User: The target is the C-terminal region of sporulation initiation factor Spo0A, from unclassified Caudoviricetes: MNNRDEIKQELIGLGFNVNSKGIAYFIDAIEYIKENTLEWETMTIYEFIAKKHNSTISRVERTMRFAIEPAIKNIQEKYRYYYKINTSKFLNLIRIQMI

The starting design is a 90-residue minibinder: MSDRREIRRAVEALSEASKSSDREERAEGFENFLRTLRRLRGAGADSEELRQALRRAFMLRIINSSDSELRYYYRLVQSFRRELRRERAQ

Backbone model:
């Protein structure tokens, strides 16, 4: 099973909708973080995804914000992070796993 | 010495510094924490316990830090991890 498939299955397990455009963007974001461990800016990640998909930063941000909504409770439980979750906070929680 | 006890005390001190509304006090607290971990590493502390302490430290910062603050802290953490890898390669 390749790396993108593993990321996808983890996201589905957290409650991301498999049919959403946003799950693909999160797969791209997590791949980017794993390959660019010193790159931190969420805006840079949005720029990368926007270029890859011929979209805009604003559209990518909205798509990802919508896509994470059904997964918030499971993310909070997995990381024992019982505060408001947005895209940036989730990606930071992913980064902790790489320490 | 009890490395776990020193690590616990360092995390407690970091938790207190994390409550400050002063960005400089929060940064100093994190820097002091890393200085403690470097000392413990030099004294032979277990690498996985040090790594777990770093994860705990970063988690404490996510709650109350801006993205630019978190970037700074993460760069410091990654510098520490590179030092660990360099030592293994020797």
């Amino acid at each position: 099973m390749n790396n993108r498939d593993e990321i996808k299955q983890e996201l589905i397990g957290l409650g991301f909708n498999v049919n959403s455009k946003g799950i693909a963007y999160f797969i791209d974001a997590i791949e980017y973080i794993k390959e660019n461990t010193l790159e931190w800016e969420t805006m840079t990640i949005y720029e990368f995804i926007a270029k890859k998909h011929n979209s805009t930063i604003s559209r990518v941000e909205r798509t990802m914000r919508f896509a994470i909504e059904p997964a918030i409770k499971n993310i909070q439980e997995k990381y024992r992070y019982y505060y408001k979750i947005n895209t940036s906070k989730f990606l930071n929680l992913i980064r902790i796993q790489m320490i | 010495m009890s490395d776990r006890r020193e690590i616990r005390r360092a995390v407690e001190a970091l938790s207190e510094a994390s409550k400050s509304s002063d960005r400089e006090e929060r940064a100093e607290g994190f820097e002091n924490f890393l200085r403690t971990l470097r000392r413990l590493r030099g004294a032979g502390a277990d690498s996985e316990e040090l790594r777990q302490a770093l994860r705990r430290a970063f988690m404490l910062r996510i709650i109350n830090s801006s993205d630019s603050e978190l970037r700074y802290y993460y760069r410091l953490v990654q510098s520490f991890r590179r030092e660990l890898r360099r030592e293994r390669a020797q």

Where do they meet?

Advisor: Binder helices 3 and 4 and their connecting loop cover the target's last helix, including Lys89, Asn92, Leu93 and Ile96, and its terminal Ile99. Target loops add Trp40, Tyr81 and Tyr83. All structures and outcomes here are computed, with no experimental confirmation.

User: Would Phe58Met make the binder better?

Advisor: Probably, yes. Like the phenylalanine, methionine on helix 3 rests against target Trp40, Ile96 and Ile99. Its flexible chain may fit this greasy patch more comfortably than a rigid ring. This variant becomes the incumbent, the design that further mutations build on.

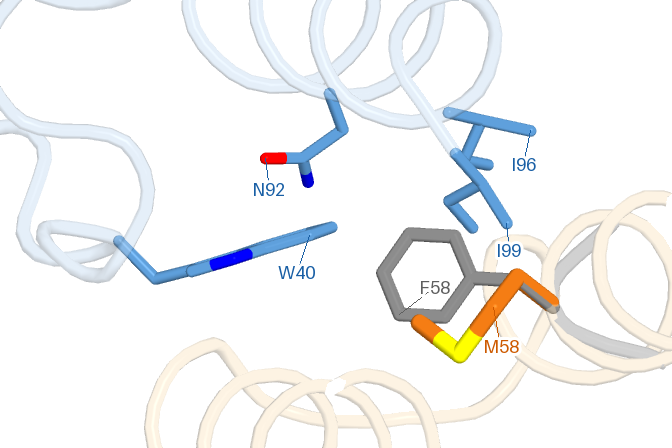
Phe58Met beside target Trp40, Asn92, Ile96 and Ile99, with the old side chain gray, the new one orange and target residues blue. The close-ups each come from a single predicted structure, whose polar contacts are dashed; a bond that most other predictions lack is treated as absent in the text.

User: Would Ile63Gln with Tyr74Leu tighten or loosen the grip on the target?

Advisor: Neither, the prediction suggests, so the incumbent stays. In the binder's loop, glutamine keeps target Tyr83 but loses Tyr81. On helix 4, leucine meets target Trp40 and Ile99, as tyrosine does.

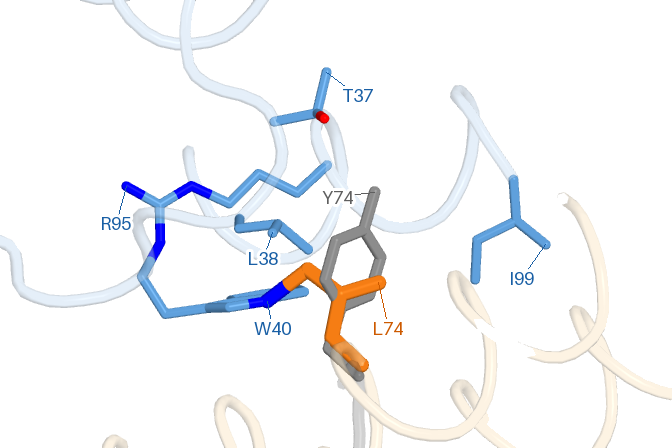
Tyr74Leu with target Leu38, Trp40, Arg95 and Ile99.

User: What's the likely effect of Arg51Phe with Met58Val?

Advisor: Likely no real change, and neither helix 3 mutation is kept. Phenylalanine loses the arginine's hydrogen bond to the target's Ile99 backbone, and the short valine reaches only target Ile96. New hydrogen bonds from binder Arg55 and Arg56 to the target backbone may compensate.

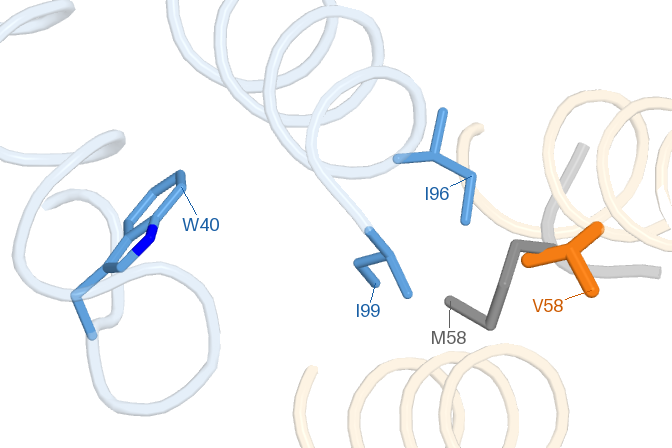
Met58Val with target Trp40, Ile96 and Ile99.

User: Determine whether binding rises after Arg55Lys and Ile63Pro.

Advisor: Yes, predicted binding rises sharply, making this the incumbent. On helix 3, lysine still touches target Ile99 but gives up arginine's hydrogen bond there and its contact with Ile96. Proline, like isoleucine, lies against target Tyr81 and Tyr83, while the backbone of binder Ser65 gains a hydrogen bond to target Lys89. Proline may stiffen the loop in a useful shape, though the two mutations' effects cannot be separated.

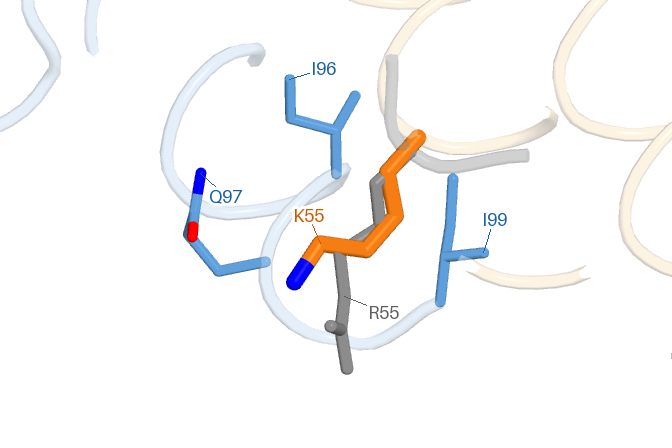
Arg55Lys with target Ile96, Gln97 and Ile99.

User: Is binding impaired by Arg82Pro?

Advisor: Yes, it is predicted to be, so the incumbent stands. Arginine only grazes target Leu38, and proline makes no lasting contact. Proline lacks the backbone hydrogen a helix needs and may distort helix 4, which could explain why binder Asp67 loses a hydrogen bond to target Thr42 and binder Leu70 moves from target Asn92 to Trp40.

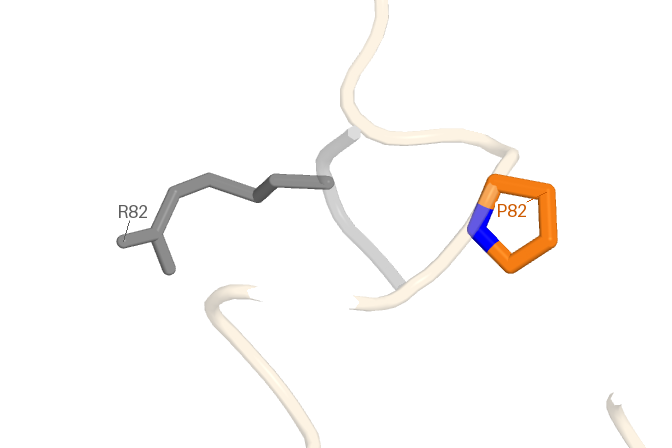
Arg82Pro, with the old binder laid onto the new pose and no target residue near enough to draw.

User: Consider Met59Leu, Ile62Leu, Leu70Met and Tyr74Phe. Do they raise, lower or preserve binding?

Advisor: They raise predicted binding, and all four enter the incumbent. On helix 3, Leu59 keeps only target Ile96, while Leu62 releases that residue but retains target Tyr81, Lys89, Asn92 and Leu93. On helix 4, Met70 stays against target Asn92. Phe74 loses tyrosine's hydrogen bond to the target's Arg95 backbone and trades target Thr37 for Ile96. The set may improve the hydrophobic fit, but no single mutation can take the credit.

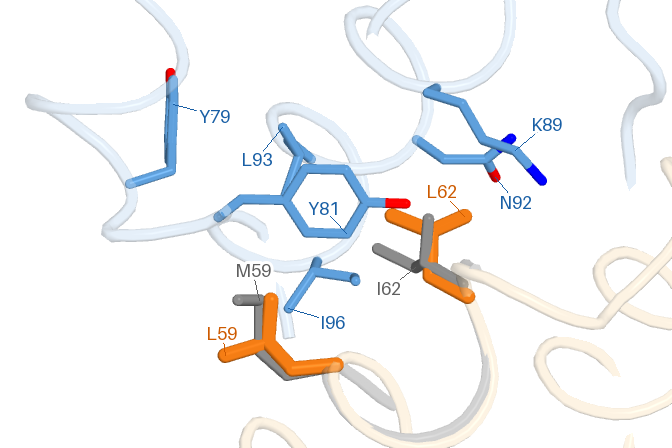
Ile62Leu and Met59Leu with target Tyr81, Lys89, Asn92, Leu93 and Ile96.

User: Would Arg51Pro, Asp67Lys, Phe74Asp and Arg81Met make the binder better?

Advisor: Probably not; it looks far worse, and the incumbent stays. Both arginines lean on target Ile99, which their replacements hardly reach. Binder Lys67 forms a salt bridge with target Glu41 but forfeits aspartate's hydrogen bonds to target Thr42 and Ser88. Binder Asp74 hydrogen-bonds to target Trp40, abandoning the ring's contacts with Leu38, Arg95, Ile96 and Ile99. A charge probably suits that largely hydrophobic patch poorly.

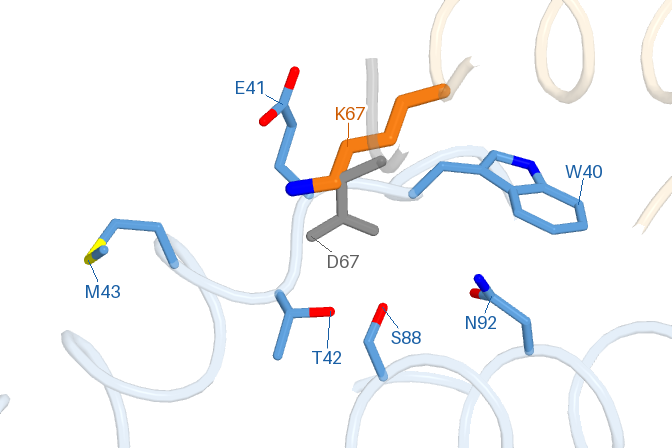
Asp67Lys with target Glu41, Thr42 and Ser88.

User: Would Leu54Met, Leu62Lys, Phe74Tyr and Arg82Phe tighten or loosen the grip?

Advisor: Loosen it greatly, by the prediction, so none is kept. The binder adopts a different pose in which none of the four holds a stable contact, although three of the original residues do. Putting a charge where binder Leu62 nestles against target Tyr81 and Leu93, beside the positive Lys89, is a plausible cause.

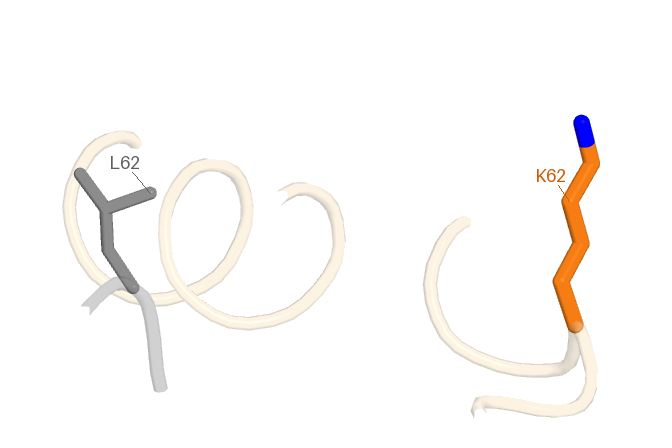
Leu62Lys, with the old binder overlaid on the new pose and no target residue close enough to show.

User: What's the likely effect of Met70Gln with Arg71Pro?

Advisor: Likely little change, leaving the incumbent in place. Glutamine takes over methionine's contact with target Asn92. Proline still touches target Glu39 and Glu41, but loses Trp40 and the hydrogen bond to Glu39's backbone. Sitting near the start of helix 4 may make proline tolerable.

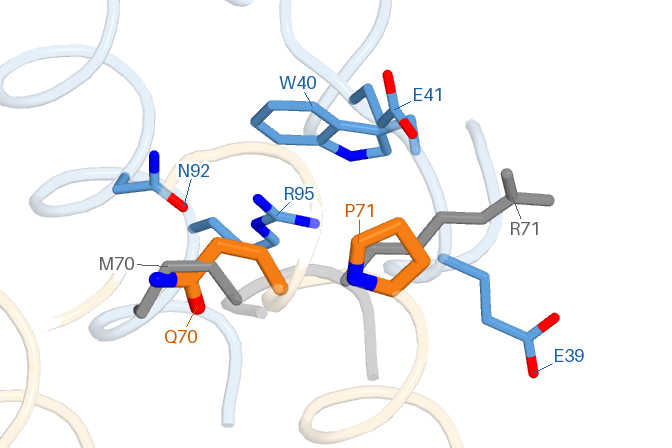
Arg71Pro and Met70Gln with target Glu39, Trp40, Glu41 and Asn92.

User: Determine whether binding rises after Phe74Met and Arg75Glu.

Advisor: No, predicted binding falls, and the variant is dropped. Methionine keeps target Ile99 and picks up Trp40, but loses Leu38, Arg95 and Ile96. Next along helix 4, glutamate loses arginine's contact with target Glu39. Poorer packing, repulsion from that acidic loop, or both could be responsible.

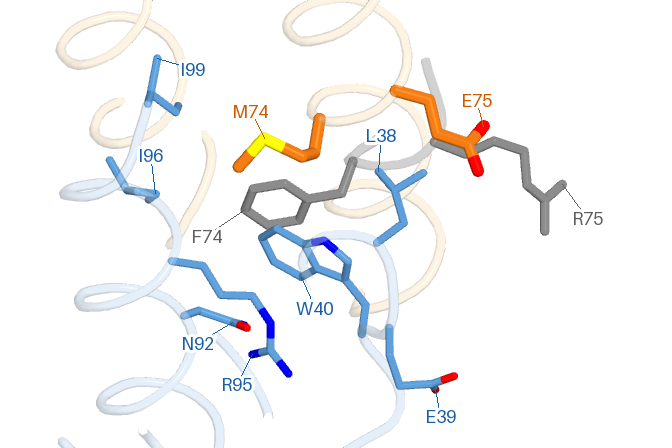
Phe74Met and Arg75Glu with target Leu38, Glu39, Trp40, Arg95, Ile96 and Ile99.

User: Is binding impaired by Leu59Ile with Gln78Leu?

Advisor: No, it's predicted to be preserved, and the incumbent is unchanged. Binder position 59 still meets target Ile96, and position 78, on helix 4, still meets target Leu38. Neither contact seems to demand an exact shape.

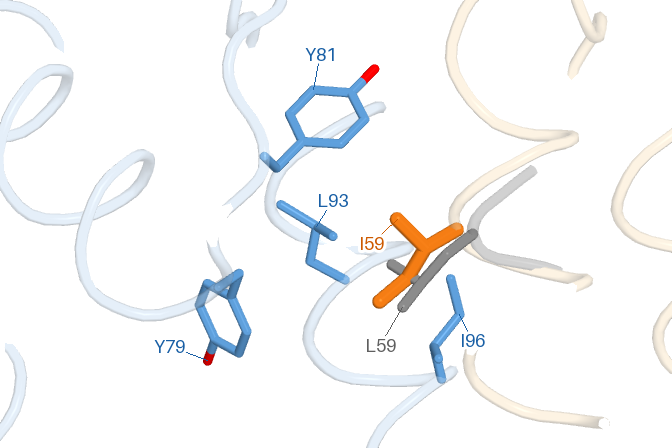
Leu59Ile with target Tyr81, Leu93 and Ile96.

User: Consider Arg51Met, Leu54Thr, Leu62Ile and Arg81Leu. Do they raise, lower or preserve binding?

Advisor: They lower predicted binding steeply and are not carried forward. Binder Ile62 keeps leucine's contacts and adds target Ile96. However, helix 3 positions 51 and 54 let go of target Ile99, although binder Leu81 still touches it. Ile99 ends the modelled chain, so removing both arginines may leave its terminal carboxylate short of positive partners.

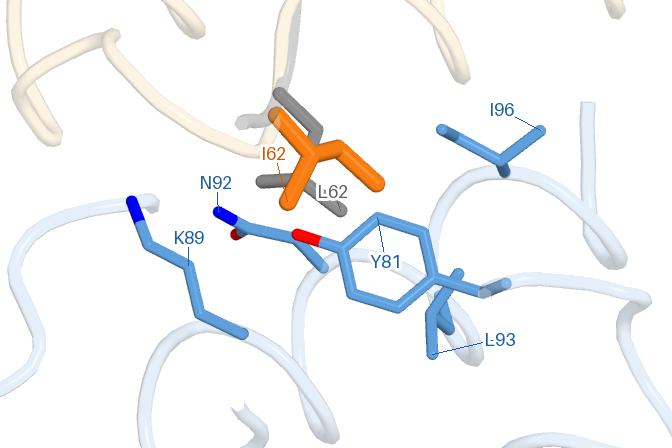
Leu62Ile with target Tyr81, Lys89, Asn92, Leu93 and Ile96.

User: Would Arg51Asp, Ser68Ala, Arg71Gln and Val77Ala improve the binder?

Advisor: Probably not; it looks much worse, and the incumbent holds. The pose shifts, and binder positions 51, 54 and 55 all lose target Ile99, perhaps because aspartate repels the chain's end. On helix 4, Gln71 loses arginine's hydrogen bond to target Glu39 and only brushes that loop. The alanines keep their predecessors' contacts, position 68 grazing target Glu41 and position 77 touching target Ile99.

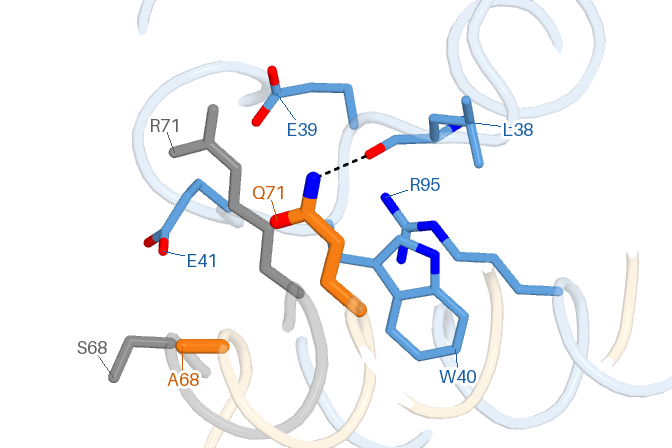
Arg71Gln and Ser68Ala with target Leu38, Glu39, Trp40 and Glu41.

User: Would Leu59Gln, Arg71Lys, Gln78Tyr and Arg82Trp tighten or loosen the grip?

Advisor: Neither is expected, so the incumbent remains. Binder Gln59 trades target Ile96 for Tyr81, Leu93 and a hydrogen bond to Tyr79's backbone. Binder Lys71 retains only target Glu41, while the new tyrosine adds target Thr37, Ile99 and a hydrogen bond to Met98's backbone. Binder position 82 stays clear of the target. Gains and losses may cancel.

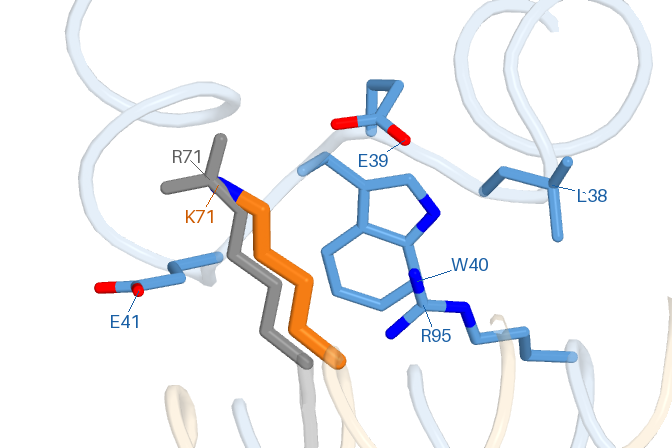
Arg71Lys with target Glu39, Trp40 and Glu41.

User: What's the likely effect of Leu62Gly, Arg71Phe, Arg75Gln and Gln78Ile?

Advisor: A large predicted loss in binding, so the variant is set aside. Glycine keeps the backbone hydrogen bond to target Lys89 but none of leucine's packing, and may also destabilize helix 3. Binder Phe71 stays against the target loop without hydrogen-bonding to Glu39, which binder Gln75 no longer reaches. Binder Ile78 keeps target Leu38. The missing leucine is a likely contributor, though it is not isolated.

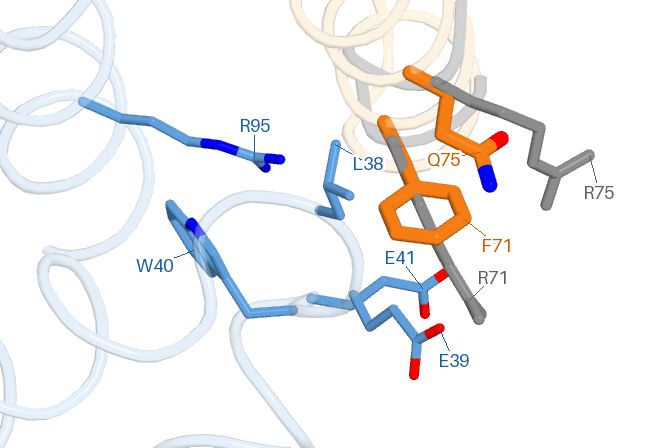
Arg71Phe and Arg75Gln with target Leu38, Glu39, Trp40 and Glu41.

User: Determine whether binding rises after Glu16Arg, Lys55Arg, Met58Phe and Phe74Tyr.

Advisor: No, computed binding falls, and the incumbent stays. Position 16, on binder helix 1, makes no lasting contact either way. The other mutations restore starting residues: Arg55 loses target Gln97, Phe58 keeps target Ile96 and Ile99, and Tyr74 swaps target Arg95 and Ile96 for Thr37 and Trp40. The hydroxyl may draw the ring off the target helix, and the result also fits the earlier preference for Met58.

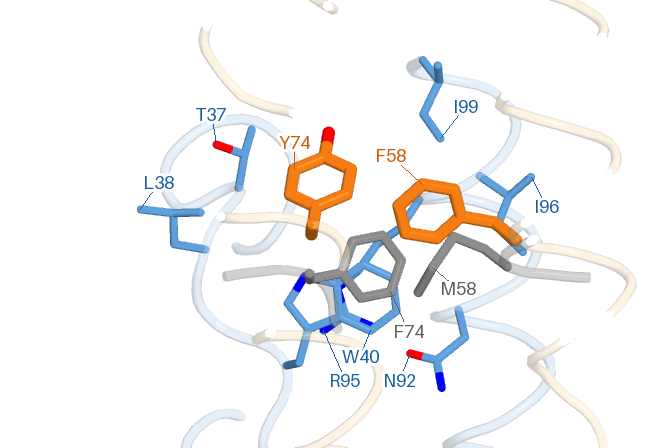
Phe74Tyr and Met58Phe with target Thr37, Trp40, Arg95, Ile96 and Ile99.

User: Which design comes out best?

Advisor: The incumbent carrying Arg55Lys, Phe58Met, Met59Leu, Ile62Leu, Ile63Pro, Leu70Met and Tyr74Phe is predicted to be far better than the start, with a confidently modelled interface: MSDRREIRRAVEALSEASKSSDREERAEGFENFLRTLRRLRGAGADSEELRQALKRAMLLRLPNSSDSEMRYYFRLVQSFRRELRRERAQ

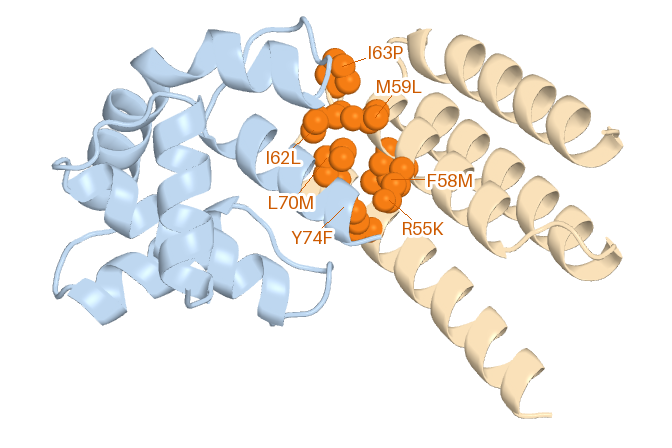
The final complex, with the target pale blue, the binder pale orange and side chains that differ from the start as orange spheres.

User: What does this target want from a binder?

Advisor: The predictions favor hydrophobic side chains along the target's last helix: binder Met58 and Phe74 against target Ile96 and Ile99, and binder Leu62 against target Leu93 and nearby Tyr81. Only Met58's benefit is shown in isolation. They also favor Lys55 together with loop Pro63, and keeping binder Asp67's hydrogen bonds to target Thr42 and Ser88. Around target Ile99, the preferred arrangement combines the binder's hydrophobic Leu54 and Val77 with positive Arg51 and Arg81, although one variant loses Arg51 without evident cost.

Binder positions 59, 70, 71 and 78 appear more forgiving. Mostly on the evidence of combined mutations, the predictions argue against lysine or glycine at 62, replacing Phe74 in the final design, proline at 82, and removing several contacts around target Ile99 at once.